The target is an ImmA/IrrE family metallo-endopeptidase from Clostridia, or possibly one domain of it. The site is a patch of largely hydrophobic strands bordered by loops bearing aromatic and charged side chains.

Target sequence: MNIELIKEKVRLVKLSHEGKSIIEIFRDLNFVIGYLDNNYPYINETKGCNIKTTKLRAVLLNPNLCENELTEVLTHELGHVYVHPNINTFKIHEIDPVWVKHLELEADTFASEYLLDDDIFEKYIDLSFEQLASELGISTHLVMLKFNNLSNDKKKELEEIYINNYSLFNSI

The binder is a nanobody, numbered sequentially along its chain, and it starts as: QVQLQESGGGLVQAGGSLRLSCAASGSISGAESVGWYRQAPGKQREFVAISTPVPPFYAGSVKGRFTISRDNAKNTVYLQMNSLEPEDTAVYYCNVDLNDRDYWGQGTQVTVSA

Every structure and every effect on binding here comes from computer prediction, with nothing measured. Each round mutates the incumbent, the best design so far, and is judged against it.

We begin in the binder's CDR2 with Pro55 to Trp and Pro56 to Gly. Pro55 rests on target Tyr40 and Phe90, while Pro56 lies against target Asp37 and makes a backbone hydrogen bond with it. Is the variant predicted to bind more strongly or more weakly? More weakly. Trp55 adds target Leu36, but Gly56 keeps only the backbone bond, and binder Val54 and Glu32 lose contacts. Removing both prolines may loosen the loop, though neither mutation can be blamed alone.

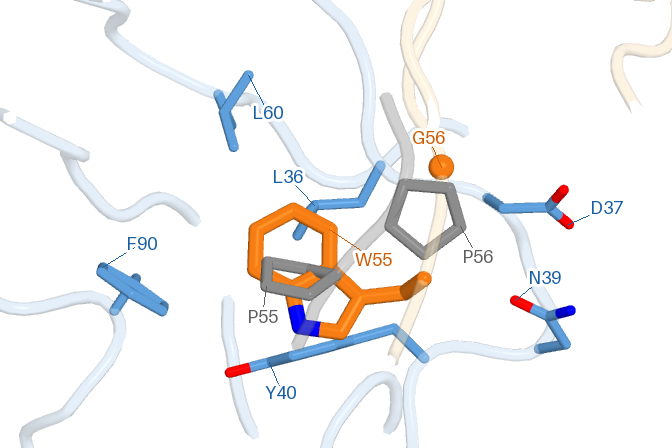
Pro55 to Trp and Pro56 to Gly near target Asp37, Tyr40 and Phe90, with old side chains gray, new ones orange and target residues blue. These views use one predicted model apiece and draw its polar contacts as dashes; some don't hold up in repeat predictions, and the text doesn't count them.

Next door, Val54 to Leu changes a residue that leans on target Phe90. What's the predicted binding verdict? Unfavorable: weaker binding. Leucine still reaches Phe90, but the nanobody shifts, gaining some contacts and losing others, including binder Ile50 against target Leu56. The new seating may simply fit less well.

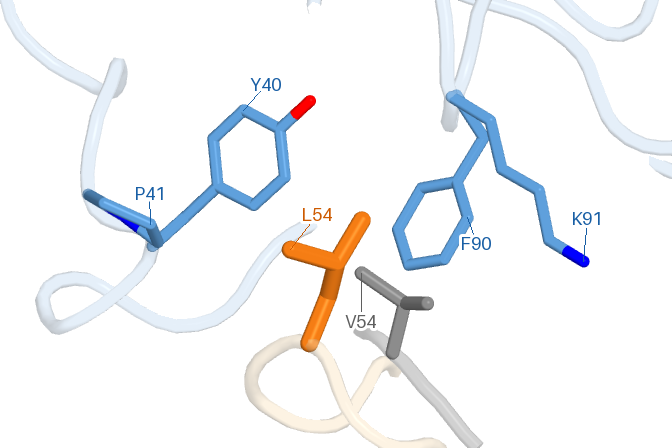
Val54 to Leu beside target Phe90 and Lys91.

In CDR1, Glu32 to Thr replaces a residue that touches target Thr53 and hydrogen-bonds to target Thr54. How would you characterise the modelled outcome? Greatly impaired binding. Thr32 makes no lasting contact, probably because it cannot reach, and framework Lys63 loses its hydrogen bond to target Pro63.

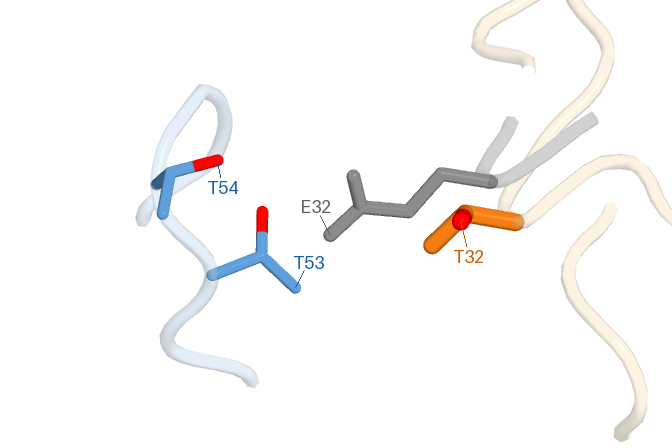
Glu32 to Thr with target Thr53 and Thr54.

Back in CDR2, take Tyr58 to Leu. The tyrosine pairs its backbone with target Tyr35, and both lies against and hydrogen-bonds to target Asp37. Should we expect a stronger binder or a weaker one? A weaker one. The backbone pairing survives, but the Asp37 contacts go, as does the Lys63 hydrogen bond. A purely hydrocarbon side chain is probably a poor neighbor for that carboxylate.

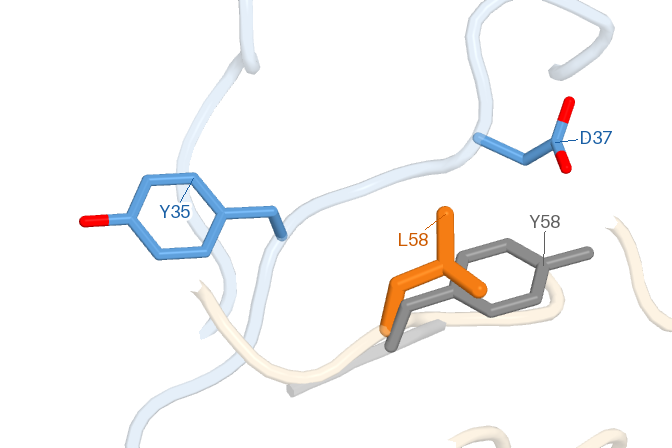
Tyr58 to Leu with target Tyr35 and Asp37.

Now pair Phe57 to Met with Tyr58 to Arg. Phe57 covers target Leu56, Ala58 and Leu60, and Tyr58 holds target Tyr35 and Asp37. What verdict does the prediction return? Strongly unfavorable, with no reliable binding arrangement. Arginine might seem a natural partner for aspartate, but losing two adjacent rings may remove too much of the contact surface.

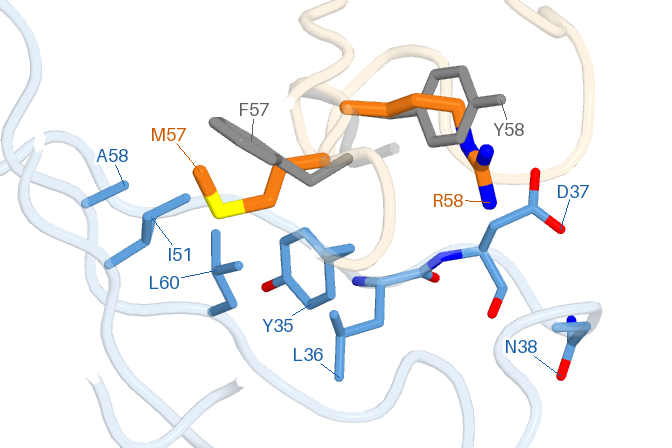
Phe57 to Met and Tyr58 to Arg, overlaid on the earlier design's pose, near target Tyr35, Asp37, Ala58 and Leu60.

Tyr58 to Asn puts a small amide in place of the ring beside target Asp37. What happens to predicted binding? It is severely impaired, and the nanobody cannot be placed with confidence. Being able to donate a hydrogen bond is apparently not enough here.

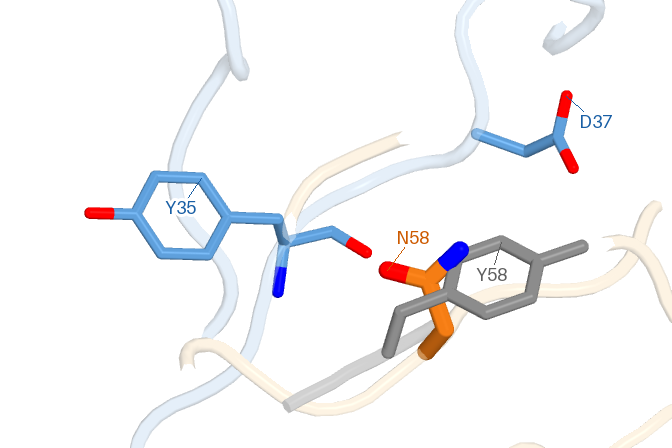
Tyr58 to Asn beside target Tyr35 and Asp37.

Tyr58 to Ile offers the same target partners, Tyr35 and Asp37, a branched hydrophobic residue. Is this modelled as a stronger binder or a weaker one? A far weaker one, again without a trustworthy placement. Like leucine, its side chain cannot hydrogen-bond to Asp37, though the contacts leave its greater cost unexplained.

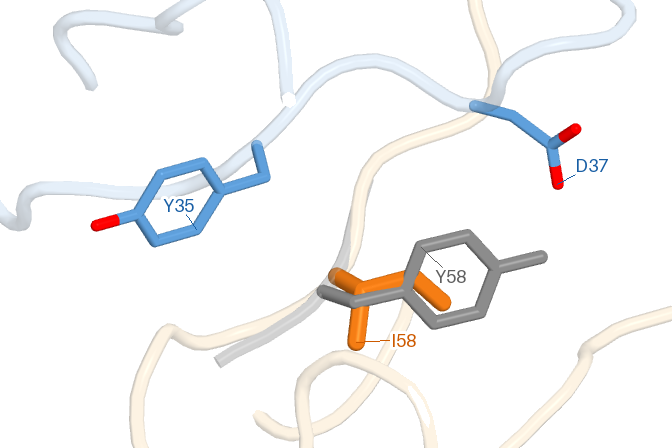
Tyr58 to Ile beside target Tyr35 and Asp37.

Pro55 to Ile revisits the residue resting on target Tyr40 and Phe90. What's the computed verdict? Favorable: stronger binding, and Ile55 enters the incumbent. Yet it holds only Tyr40, binder Glu32 loses much of its grip, and binder Pro56 loses its backbone bond. Isoleucine may suit these hydrophobic surroundings, but the contacts do not account for the gain.

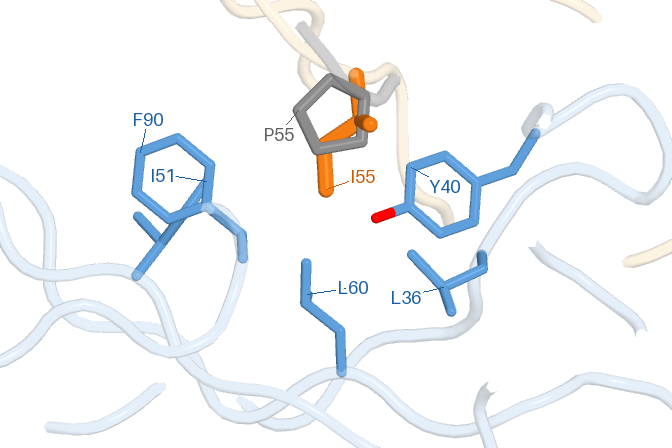
Pro55 to Ile among target Leu36, Tyr40, Leu60 and Phe90.

Consider Phe57 to Leu with Tyr58 to Phe. The old pair covers target Leu56, Ala58 and Leu60 and bonds to target Tyr35 and Asp37. How would you describe the predicted result? Greatly impaired binding, with no dependable complex. Both mutations look conservative, but losing a ring and a hydroxyl together may be more than this strand pairing tolerates.

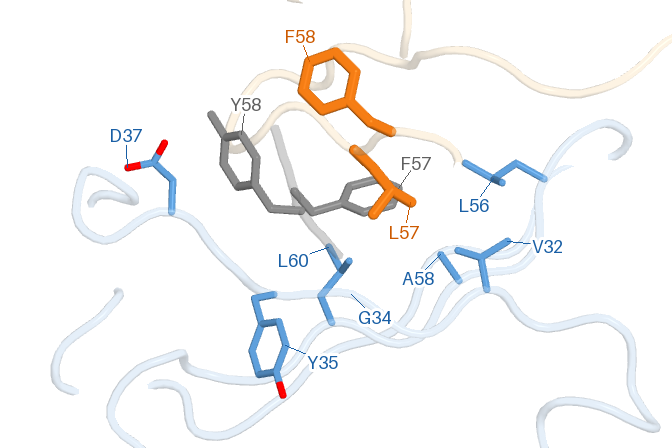
Phe57 to Leu and Tyr58 to Phe near target Tyr35, Asp37, Leu56, Ala58 and Leu60.

Phe57 to Val comes with Asp97 to Glu, altering both the ring over target Leu56, Ala58 and Leu60 and a CDR3 residue against target Lys55. Stronger or weaker, by prediction? Much weaker, and the docking is uncertain. Valine probably covers too little of the hydrophobic patch, although the longer acid could also contribute.

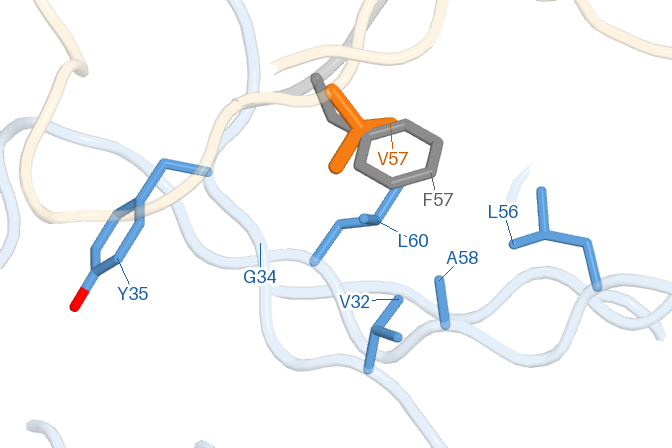
Phe57 to Val, overlaid on the earlier design's pose, near target Leu56, Ala58 and Leu60.

Ile55 to Glu and Phe57 to Gly change the residues on target Tyr40 and on that same patch. What verdict should we expect? Unfavorable: weaker binding, in a shifted position. Glu55 meets target Leu36, Tyr40 and Phe90, Gly57 only grazes the surface, and CDR3 loses contacts with target Lys55. A charge among hydrophobic residues and a missing ring are both plausible costs.

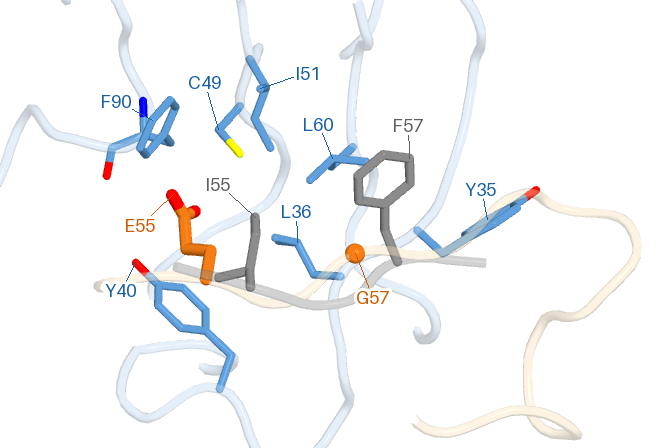
Ile55 to Glu and Phe57 to Gly near target Leu36, Tyr40, Leu60 and Phe90.

Now take Glu32 to Asn with Phe57 to Ile. Glu32 by now only brushes target Thr53 and Thr54, while Phe57 still covers its patch. How does modelled binding respond? It is severely impaired, with no convincing placement. Phe57 has more contact to lose, which makes its replacement the likelier cause, without proving it.

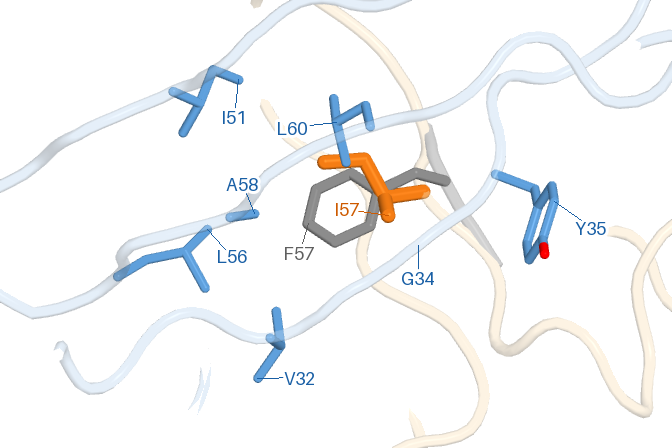
Phe57 to Ile, overlaid on the earlier design's pose, near target Leu56, Ala58 and Leu60.

In CDR2, Thr52 to Ser and Ile55 to Trp replace residues touching target Ile51 and Tyr40, respectively. Is the predicted binder stronger or weaker? Neither; it binds about equivalently, and the incumbent stays. Trp55 spreads across target Leu36, Asn39, Tyr40 and Pro41 and hydrogen-bonds to target Asp37. But Ser52 hardly touches anything, binder Tyr58 loses its Asp37 bond and binder Ile50 leaves target Leu56, so gains and losses may cancel.

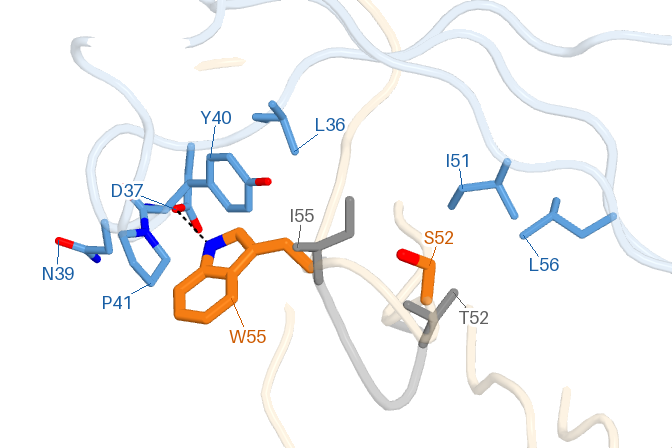
Ile55 to Trp and Thr52 to Ser near target Asp37, Tyr40, Pro41 and Ile51.

Tyr58 to Arg returns, this time with Arg101 to Tyr in CDR3. Tyr58 holds target Tyr35 and Asp37, whereas Arg101 merely grazes target Lys55. What's the modelled verdict? Strongly unfavorable, with no well-defined complex. Both Arg58 variants fare badly, suggesting that opposite charge cannot replace the tyrosine, though neither isolates it.

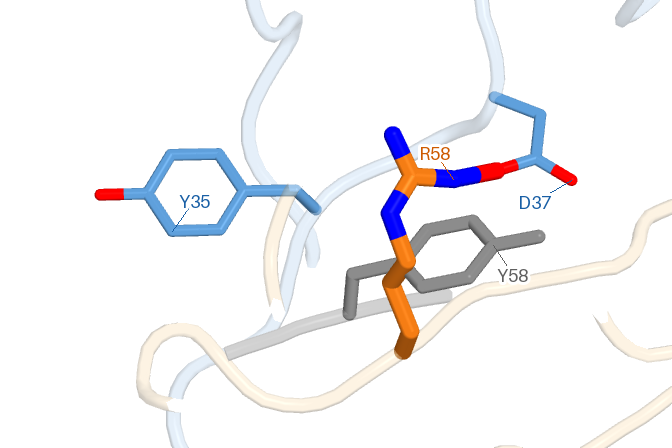
Tyr58 to Arg beside target Tyr35 and Asp37.

Val54 to Glu and Arg101 to Gln alter the residue on target Phe90 and the one skimming target Lys55. How would you characterise the predicted outcome? Improved binding, and both are carried forward. Each keeps its predecessor's contact, binder Ile55 gains Phe90, and binder Tyr58 loses its Asp37 hydrogen bond. A more negative binder may suit target Lys55 and Lys91, but neither mutation forms a salt bridge and the credit cannot be divided.

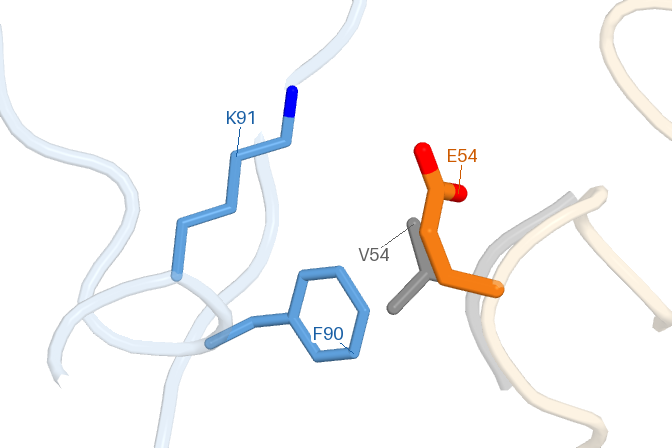
Val54 to Glu beside target Phe90 and Lys91.

Thr52 to Trp and Gln101 to Trp enlarge residues that now only brush target Ile51 and Lys55, respectively. Do we expect stronger or weaker binding? Neither; it is about level, so the incumbent stands. Trp52 contacts target Ile51, Thr53, Leu56, Phe90 and Lys91, and binder Asp97 forms a salt bridge to Lys55. However, Trp101 stays peripheral and binder Glu54 loses Phe90, so the new ring may partly displace an existing contact.

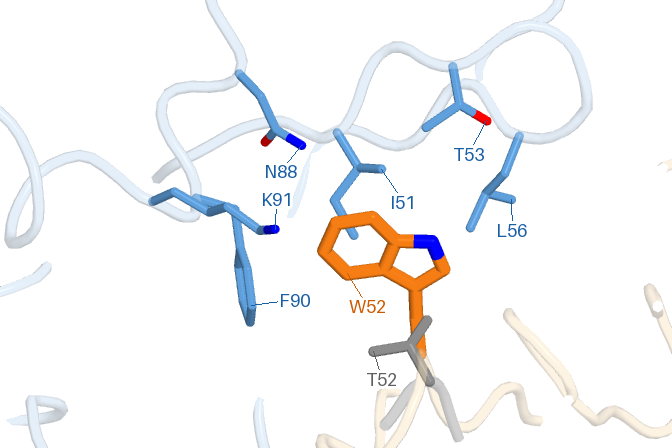
Thr52 to Trp among target Ile51, Thr53, Leu56, Phe90 and Lys91.

Tyr58 to Ser trims a residue that now pairs with the backbone of target Tyr35 and rests on target Asp37 without a hydrogen bond. What's the computed verdict? Indifferent: no real change, and tyrosine stays. Ser58 keeps the backbone pairing, binder Asp97 gains the salt bridge to target Lys55, and framework Phe47 leaves target Gly34. With its Asp37 bond already absent, tyrosine may have less to lose than in earlier rounds.

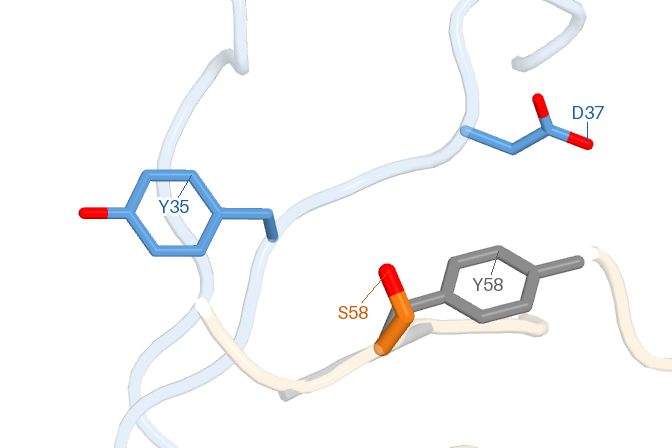
Tyr58 to Ser beside target Tyr35 and Asp37.

Take Pro56 to Ile with Asp102 to Glu. Pro56 lies against target Asp37, and Asp102 in CDR3 only skims target Lys55. What happens to predicted binding? It improves, and both mutations join the incumbent. Ile56 keeps the Asp37 contact and restores the backbone bond, binder Tyr58 regains its Asp37 bond, and binder Ile55 adds target Leu36 and Leu60. Glu102 remains marginal, so a better-seated CDR2 is the likelier explanation, although the mutations are not tested separately.

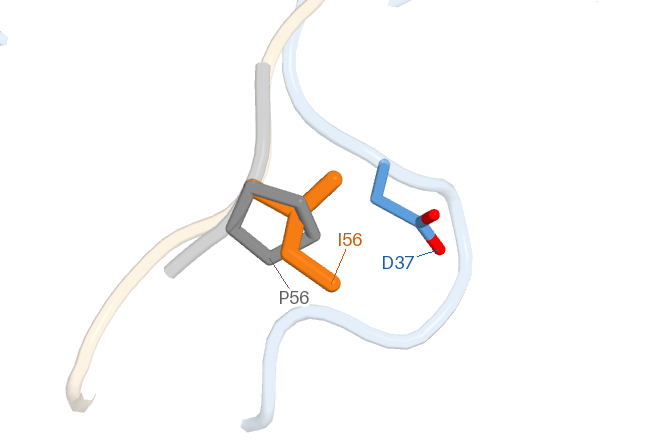
Pro56 to Ile beside target Asp37.

That design is the best overall, predicted to bind far better than the start and with a confidently modelled interface. It carries Val54 to Glu, Pro55 to Ile, Pro56 to Ile, Arg101 to Gln and Asp102 to Glu.

Final sequence: QVQLQESGGGLVQAGGSLRLSCAASGSISGAESVGWYRQAPGKQREFVAISTPEIIFYAGSVKGRFTISRDNAKNTVYLQMNSLEPEDTAVYYCNVDLNDQEYWGQGTQVTVSA

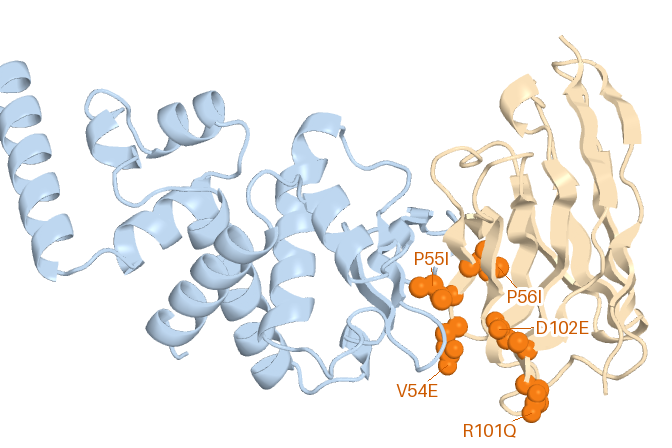
The whole final complex, with the target pale blue, the binder pale orange and side chains that differ from the start as orange spheres.

So what does this target want? The predictions favor a CDR2 whose backbone, at binder positions 56 and 58, pairs with target Asp37 and Tyr35. They favor hydrophobic Ile55 among target Leu36, Tyr40, Leu60 and Phe90, aromatic Phe57 over target Leu56, Ala58 and Leu60, and Tyr58 beside Asp37, although serine there is tolerated in one background. Around this core, binder Phe47 and Ile50 add hydrophobic contact, Glu54 rests on target Phe90, and Lys63 holds target Tyr35 and Pro63. In CDR3, acidic Asp97 and the backbone of Asp100 engage target Lys55.

The predictions argue against replacing binder Phe57, since every variant lacking it loses ground, albeit always with a second mutation. They also disfavor Leu, Ile, Asn and probably Arg at binder position 58, and, at least in the starting design, Leu at 54 and Thr at 32. Extra bulk is no sure gain either: tryptophans at binder positions 52 and 55 touch more of the target, yet none of their variants is predicted to bind better than its incumbent.